The binder covered a largely helical face of a DinB family protein from Saprospirales. On this surface a nonpolar patch of leucine, phenylalanine, methionine and isoleucine adjoined a group of histidines, with arginines and glutamines around the margins. The binder, a minibinder of 65 residues, lay against it mainly through its second and third helices.

Target sequence: MDCKEGNEYILRQIDDLLLQVDREIYARPLDLFQGATIGQHIRHILNFYQALLRGADKGLIDYADRERDLQIEQDPALARQVFLYVSRDIQGLDEERELPVLADFIPDKAVGRPIVQSTLGRELMFAFDHAVHHLAMVRIGLQVSHPDLHLQEELGVAPSTLKFQKEQNSAS

Starting binder sequence: NDDDDDDDDEFVFEMILHMYGDGADMSKENLKKIIKLLRAEGYSPEEMVEELQAHFEFLRERRKR

Co-folded model of the target and the binder:
């Protein structure tokens, strides 16, 4: 499985999740998240992929180059549609392609931002890890707010964590 | 050892407070809840720290602007 296939796997999990939540669940401020919403987590995942794809097109990746699209945070059906374009565009990427990434180590605007050399495959690995972290929070948020939802076992869980969990459950 | 789960949770709690301070972006009550929920999902202390760091960064980004 290459990095594009790994990202396709997690994009399918996101799609399945978005089919299970209506607008009210998706946009509800959750106390566990200090008032943040499931939709805000989903927008962050989407923004990261979009910054990667725009950077691939421009020849320079900048993950600070993102839009705060409030419609994406309010509408899970719209989010699904945009994720379909993300999935399609990822398939056209060359994982071996080298390109620069504009780093952002310090929040002070007066400090310059260094350029780090990377590959699209490495950046897709980061996009995968980034998505897993947001989905881990989404999973526990929904377990608290809507415990009756039937979430996929693998949602928001890294493959290595799933292997460890299965070993503990079967160990005796 | 795994029979010291409460000690592991306290270690994670104290480590996150050390890195991010107390309560600016996340209440101590919610931090404790998230730790317990992640442990119930089978996360190790190291994995809990990783998830909480990501969550703290998310909350900071949400408050910007």
């Amino acid at each position: 499985m290459d990095c594009k296939e790994g990202n396709e796997y997690i994009l399918r999990q996101i799609d399945d999740l978005l089919l299970q939540v209506d607008r009210e669940i998706y946009a509800r401020p959750l106390d566990l998240f200090q008032g943040a919403t499931i939709g805000q987590h989903i927008r962050h995942i989407l923004n990261f992929y979009q910054a990667l794809l725009r950077g691939a097109d421009k020849g320079l990746i900048d993950y600070a180059d993102r839009e705060r699209d409030l419609q994406i945070e309010q509408d899970p059906a719209l989010a699904r549609q945009v994720f379909l374009y993300v999935s399609r565009d990822i398939q056209g990427l060359d994982e071996e392609r080298e390109l620069p990434v504009l780093a952002d180590f310090i929040p002070d605007k007066a400090v310059g931002r260094p350029i780090v050399q990377s590959t699209l495959g490495r950046e897709l690995m980061f996009a995968f890890d980034h998505a897993v972290h947001h989905l881990a929070m989404v999973r526990i948020g929904l377990q608290v707010s809507h415990p009756d939802l039937h979430l996929q076992e693998e949602l928001g869980v890294a493959p290595s964590t799933l292997k460890f969990q299965k070993e503990q459950n079967s160990a005796s | 050892n795994d029979d010291d789960d409460d000690d592991d949770d306290e270690f994670v709690f104290e480590m996150i407070l050390h890195m991010y301070g107390d309560g600016a972006d996340m209440s101590k009550e919610n931090l404790k809840k998230i730790i317990k929920l992640l442990r119930a999902e089978g996360y190790s202390p190291e994995e809990m720290v990783e998830e909480l760091q990501a969550h703290f960064e998310f909350l900071r980004e949400r408050r910007k602007r």

The structures and binding effects described here, however plausible, were computed rather than measured. Every change was made in the binder, and the contact partners named for a binder residue always belong to the target.

## Step 1: Positions 38 and 62

Leucine 38 went to arginine and arginine 62 to lysine. The leucine, in helix 2, had rested on the target's Met137, while the arginine, in helix 3, had hydrogen-bonded to Gln40 and the backbone of Gln34 and Gly35. When these changes were made, predicted binding fell sharply, and the starting design was retained.

Lys62 lacked those hydrogen bonds, and Arg38 brought its positive charge close to the target's Arg139. Repulsion at a nonpolar site is a plausible cause, though the two changes were not separated.

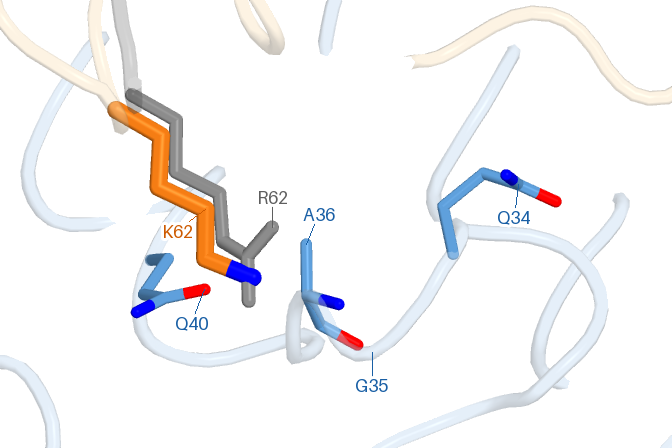
Arginine 62 to lysine beside target Gln34, Gly35, Ala36 and Gln40, with the old side chain gray, the new one orange and target residues blue. In every panel, a dashed line is a polar contact in that particular model; only those that persist from model to model count as bonds in the text.

## Step 2: Position 51

Glutamate 51, in helix 3, went to isoleucine. It had lain against the target's His133 and hydrogen-bonded to it. The change rendered the binder more potent in the prediction and was carried forward.

The isoleucine gave up the hydrogen bond but still touched His133, and also reached Ala136 and Met137. A branched hydrocarbon probably suited these nonpolar neighbors better than a carboxylate, which is costly to remove from water.

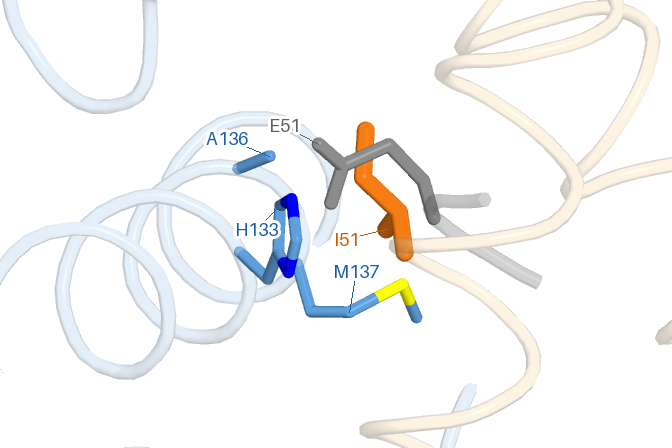
Glutamate 51 to isoleucine, with target His133, Ala136 and Met137.

## Step 3: Position 47

Glutamate 47, a helix 3 residue hydrogen-bonded to the target's Thr161, went to glutamine. With this in place, modelled binding was about the same as for the best design so far, and glutamate stayed. The amide made the same hydrogen bond, which apparently needed no charge.

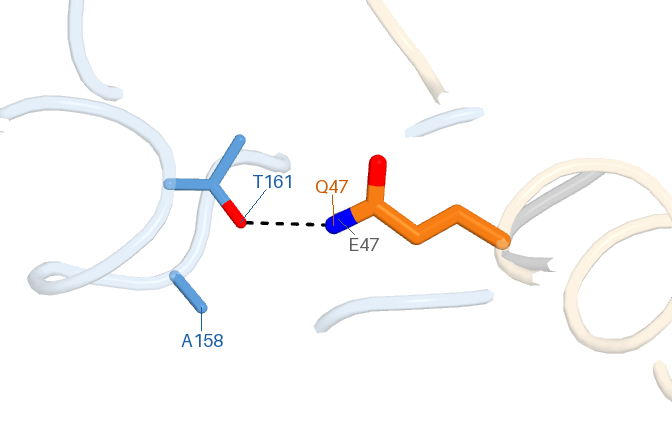
Glutamate 47 to glutamine, with target Ala158 and Thr161.

## Step 4: Position 6

Aspartate 6, in helix 1 and without lasting contact with the target, went to alanine. The computed outcome for engagement was essentially no change, and alanine was not kept. It too stayed clear of the target, which probably explains the indifference.

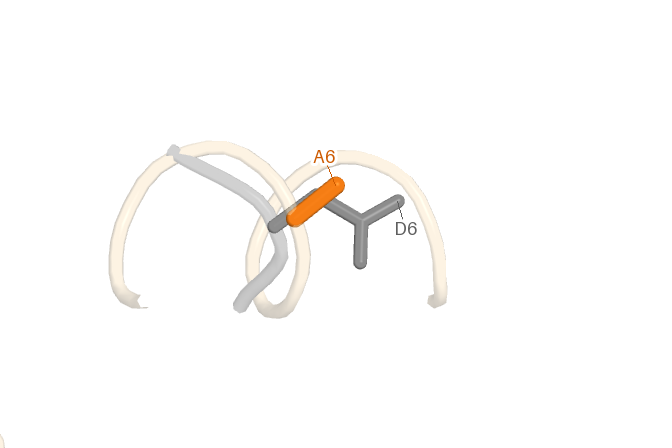
Aspartate 6 to alanine, with no target residue near enough to draw.

## Step 5: Positions 37 and 55

Leucine 37 went to histidine and histidine 55 to tyrosine. The leucine had touched the target's Leu32, Ile140 and Val144 from helix 2, and the histidine had met Phe33 and Met137 from helix 3. Predicted binding stayed put, and neither change was adopted.

His37 kept the leucine's partners, while Tyr55 lay against the target's His41 and Met137. Both sites seemed to have room for a different side chain.

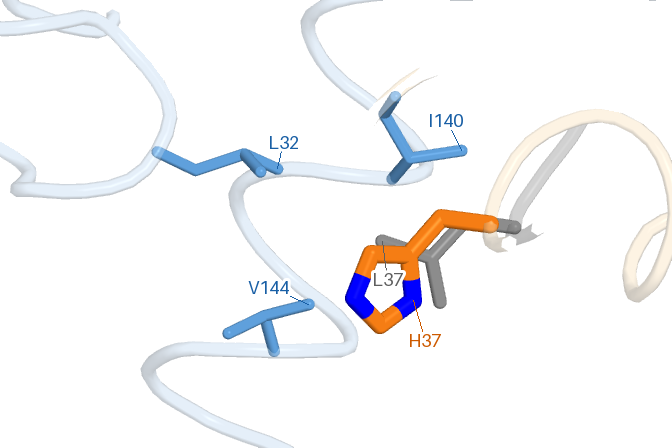
Leucine 37 to histidine, with target Leu32, Ile140 and Val144.

## Step 6: Positions 33 and 61

Lysine 33 went to arginine and glutamate 61 to tyrosine. The lysine, in helix 2, had leaned on the target's Leu32; the glutamate, in helix 3, had formed salt bridges with Arg43 and Arg66 and a hydrogen bond with His44. The pair left the binder neither more nor less potent in the prediction and was set aside.

Arg33 still met the target's Leu32, and the tyrosine rested against His44 and Arg66. Contact with the ring may have compensated for the lost charge pairing.

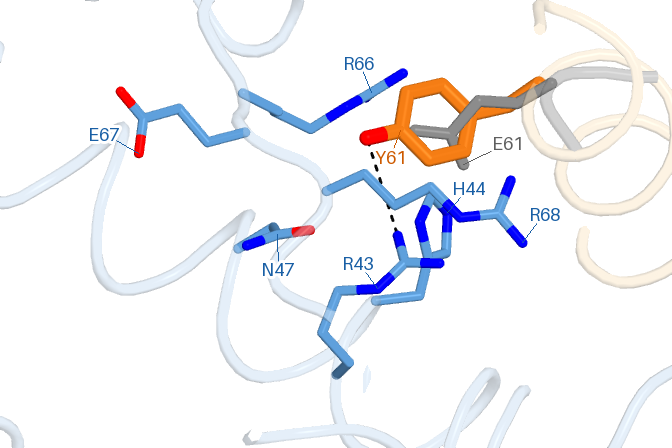
Glutamate 61 to tyrosine, with target residues including Arg43, His44, Arg66 and Arg68.

## Step 7: Positions 41 and 55

Glutamate 41 went to leucine and histidine 55 to phenylalanine. The glutamate, in helix 2, had paired with the target's Arg139 and hydrogen-bonded to Gln143; the histidine had touched Phe33 and Met137. With both in place, expected binding roughly matched the best design so far, and neither was kept.

The leucine lay along Arg139 and Ile140, and the phenylalanine added His41 to the histidine's partners. New nonpolar contact may have balanced the polar interactions given up.

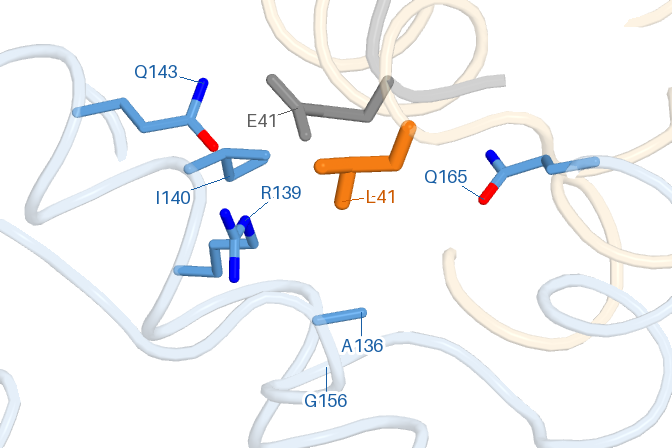
Glutamate 41 to leucine, with target residues including Arg139, Ile140, Gln143 and Gln165.

## Step 8: Position 55

Histidine 55, which sat against the target's Phe33 and Met137, went to tyrosine, this time alone. The predicted outcome was no real change in engagement, so histidine remained.

The tyrosine kept both partners, reached His41 and hydrogen-bonded to the backbone of Leu32. The contacts do not explain why these additions brought no benefit.

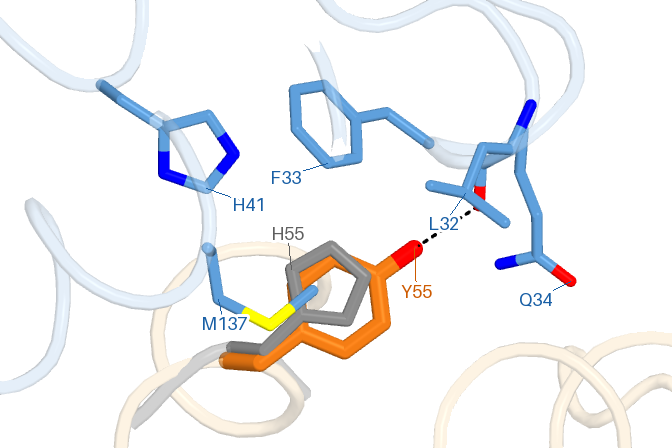
Histidine 55 to tyrosine, with target residues including Leu32, Phe33, His41 and Met137.

## Step 9: Position 50

Glutamate 50, in helix 3, went to aspartate. It had touched and hydrogen-bonded to the target's His133. When the side chain was shortened, computed binding held level, and the change was dropped. Aspartate kept the contact without the hydrogen bond, suggesting that this bond contributed little.

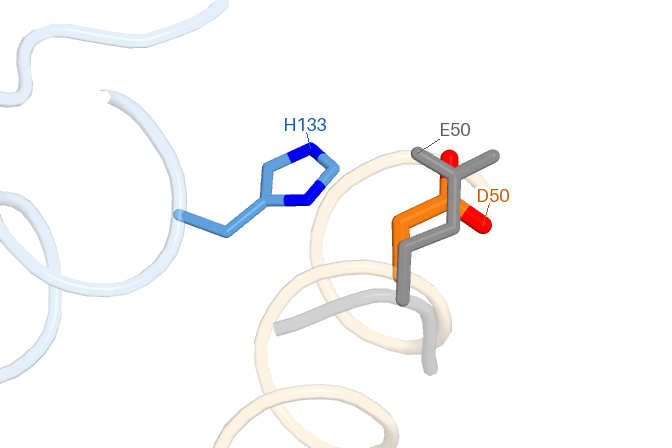
Glutamate 50 to aspartate, with target His133.

## Step 10: Positions 54 and 58

Alanine 54 went to aspartate and phenylalanine 58 to leucine, both in helix 3. The alanine had touched the target's His134, and the phenylalanine had spanned Ala36, Gln40, His41, His44 and His134. Together the changes made the binder more potent in the prediction, and both were carried forward.

The aspartate hydrogen-bonded to His133, and the leucine retained Gln40, His41 and His44. The binder's His55 and Arg62 also gained contacts. A short carboxylate may have suited the histidine while the smaller leucine let the helix settle, but neither can be credited alone.

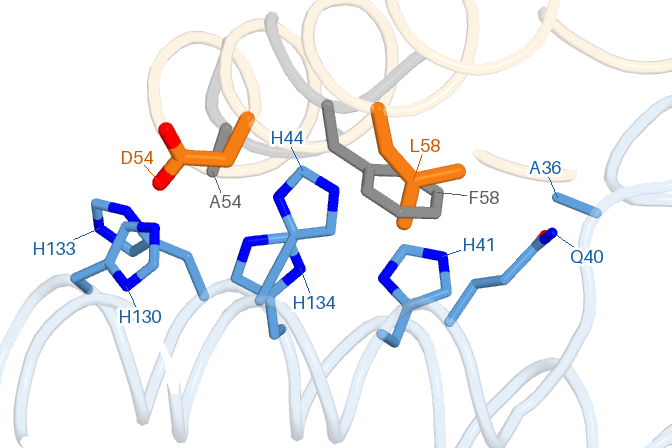
Alanine 54 to aspartate and phenylalanine 58 to leucine, with target residues including Gln40, His41, His44, His133 and His134.

## Step 11: Positions 38 and 59

Leucine 38 went to tryptophan, as did leucine 59. The first had rested on the target's Ile140; the second, in helix 3, had only grazed Phe33, Gln34 and Ala36. With both in place, predicted binding was far weaker than for the best design so far, and the pair was discarded.

The binder could not be placed reliably on the target, so there were no new contacts to interpret. The large rings may not have fitted, though either could have been responsible.

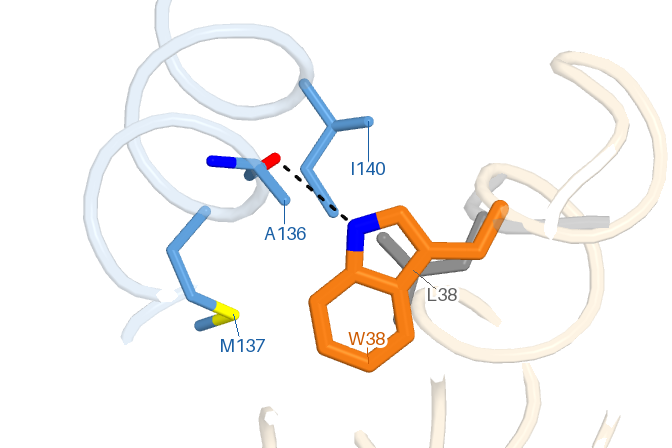
Leucine 38 to tryptophan, with target Ala136, Met137 and Ile140.

## Step 12: Positions 37 and 51

Leucine 37 went to isoleucine and isoleucine 51 to lysine. The former had touched the target's Ile140, the latter His133, Ala136 and Met137. The modelled outcome for engagement was a loss, and neither change survived.

Ile37 still met the target's Ile140, but the lysine lost Met137, and the binder's Glu41 lost its hydrogen bond to Gln143. Lysine is the likelier culprit, since glutamate, also charged, had fared worse than isoleucine there.

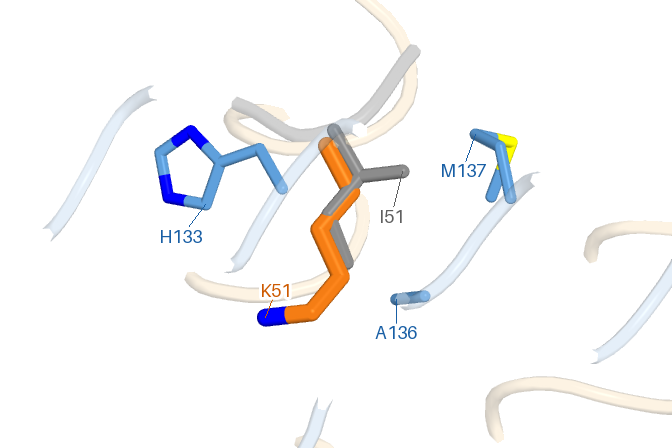
Isoleucine 51 to lysine, with target His133, Ala136 and Met137.

## Step 13: Positions 26 and 30

Methionine 26 went to valine and asparagine 30 to threonine. The methionine, in a loop, had brushed the target's Gln34; the asparagine, in helix 2, had touched Leu32 and hydrogen-bonded to the backbone of Asp31. Predicted binding stayed about where it was, and both were left behind.

Valine remained marginal, and threonine kept Leu32 without the hydrogen bond, which therefore seemed dispensable.

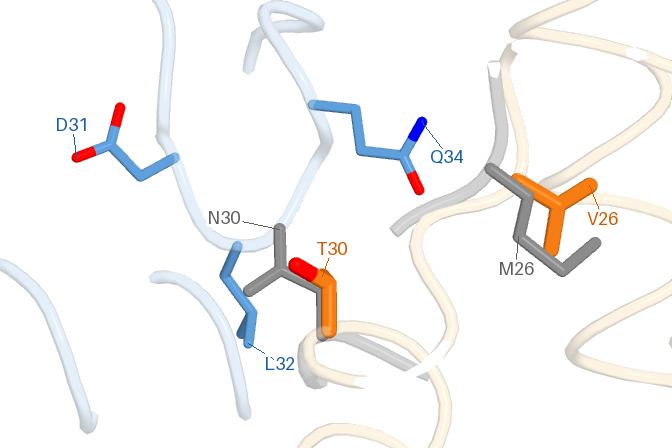
Methionine 26 to valine and asparagine 30 to threonine, with target Asp31, Leu32 and Gln34.

## Step 14: Position 65

Arginine 65, the binder's last residue, went to glutamine. It had held no persistent contact in the best design so far. The change rendered the binder neither more nor less potent by computation and was not kept. Glutamine only skimmed the target's Arg68, as might be expected of a loose chain end.

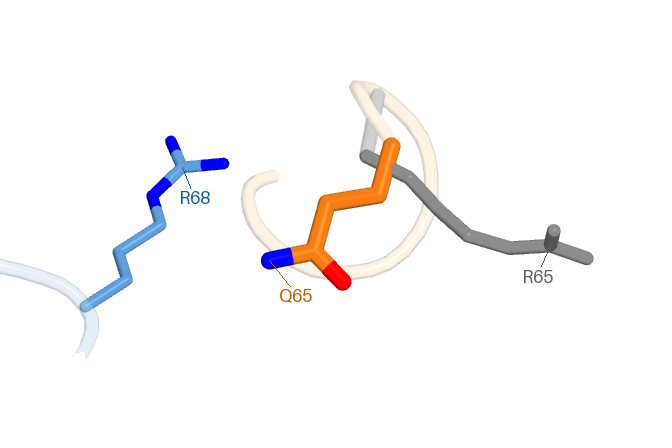
Arginine 65 to glutamine, with target Arg68.

## Step 15: Position 47

Glutamate 47, now only just reaching the target's Thr161, went to glutamine again. With it in place, predicted binding was comparable to that of the best design so far, which stood. The amide hydrogen-bonded to Ser160 and Thr161, but such bonds may simply have replaced ones to water.

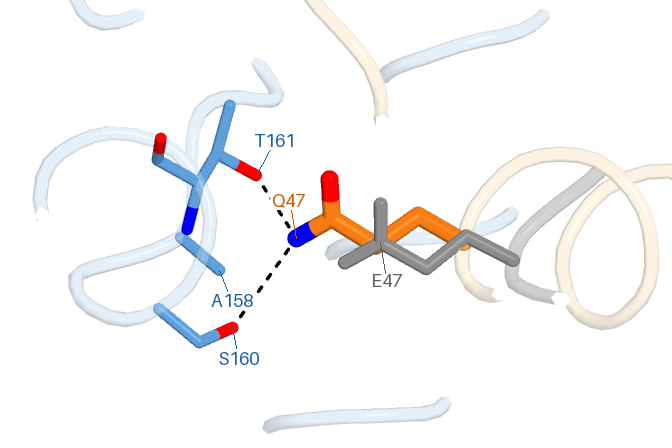
Glutamate 47 to glutamine, with target Ala158, Ser160 and Thr161.

## Step 16: Positions 47 and 62

Glutamate 47 went to glutamine and arginine 62 to glutamate. The former had grazed the target's Thr161; the latter had covered Gly35, Ala36 and Gln40, hydrogen-bonding to Gln40 and the Gly35 backbone. The computed outcome was no appreciable change, and the pair was not adopted.

Gln47 brushed the target's Ala158. Glu62 kept a hydrogen bond to the target's Gln40 and formed a salt bridge with Arg43, but approached the like charge of Glu73. These effects may have cancelled.

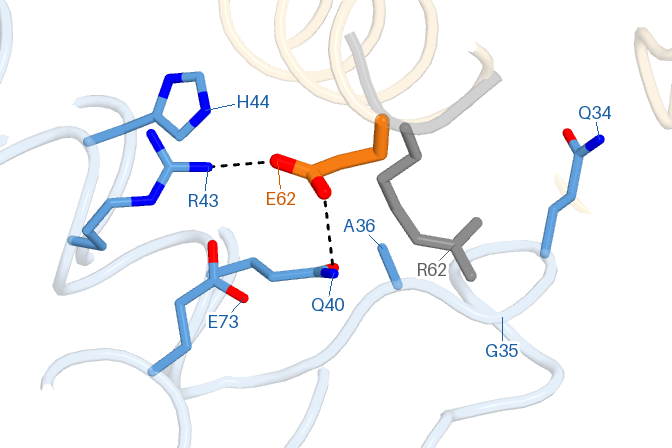
Arginine 62 to glutamate, with target residues including Gly35, Gln40, Arg43 and Glu73.

## Step 17: Positions 47 and 50

Glutamate 47 went to glutamine and glutamate 50 to glycine. The first had lightly touched the target's Thr161, and the second had lain against His133. When both were made, expected binding held steady, and neither was retained.

The glutamine stayed at the fringe of Thr161, while the glycine backbone hydrogen-bonded to His133. Neither glutamate side chain appeared essential.

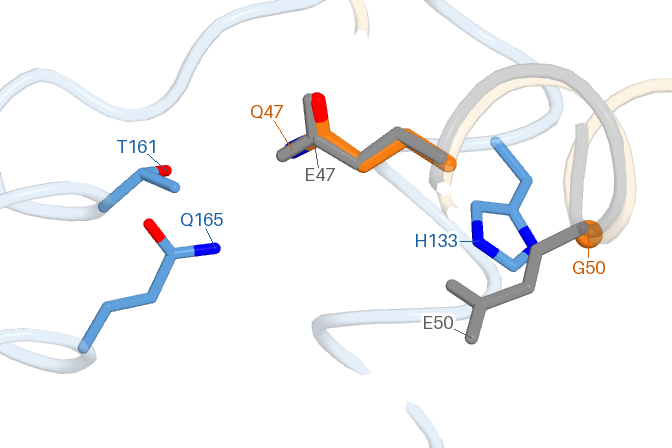
Glutamate 47 to glutamine and glutamate 50 to glycine, with target His133, Thr161 and Gln165.

## Step 18: Position 50

Glutamate 50, lying against the target's His133, went to glycine alone. This left the binder about equally potent in the prediction, and glutamate stayed. The backbone again hydrogen-bonded to His133, perhaps making up for the missing side chain.

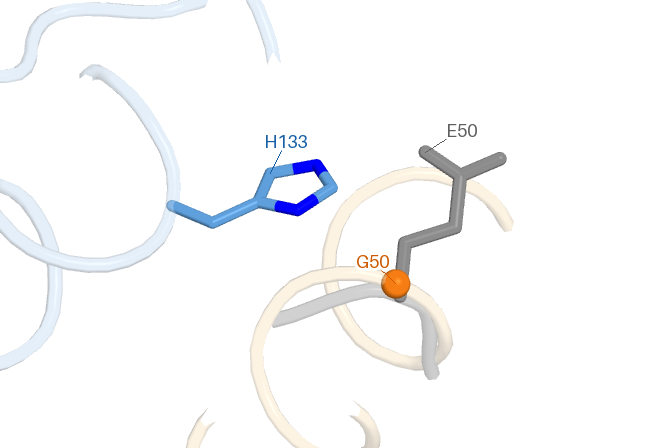
Glutamate 50 to glycine, with target His133.

## What the predictions favor

The best design overall came from step 10 and carried glutamate 51 to isoleucine, alanine 54 to aspartate and phenylalanine 58 to leucine. It was predicted to bind far better than the starting design, with a confidently modelled interface.

Final binder sequence: NDDDDDDDDEFVFEMILHMYGDGADMSKENLKKIIKLLRAEGYSPEEMVEILQDHFELLRERRKR

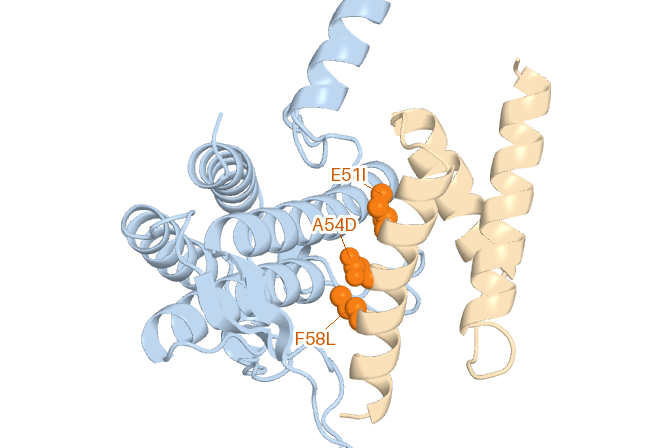
The whole final complex, with the target pale blue, the binder pale orange and the side chains that differ from the start as orange spheres.

The predictions favor aliphatic side chains over the target's Ala136, Met137 and Ile140, supplied here by the binder's Ile34, Leu37, Leu38 and Ile51. The evidence is clearest for Ile51, the only gain isolated by a single change. Facing the target's histidines, they favor a short hydrogen-bond acceptor at binder position 54 together with leucine at 58. At 55, histidine, tyrosine and phenylalanine served about equally.

Around this core, the binder's Glu41 and Glu61 paired with target arginines, and its Arg62 hydrogen-bonded to Gly35 and Gln40. Each was replaced in a paired change without a predicted penalty, so the rim seems to accept varied chemistry. Binder positions 6, 26, 30, 33, 47, 50 and 65 offered little with the residues tried.

The predictions argue against charge at binder position 51 and, less certainly, against a positive or very bulky residue at 38. Both large losses involved position 38, always alongside another change, so leucine remains the best-supported choice there.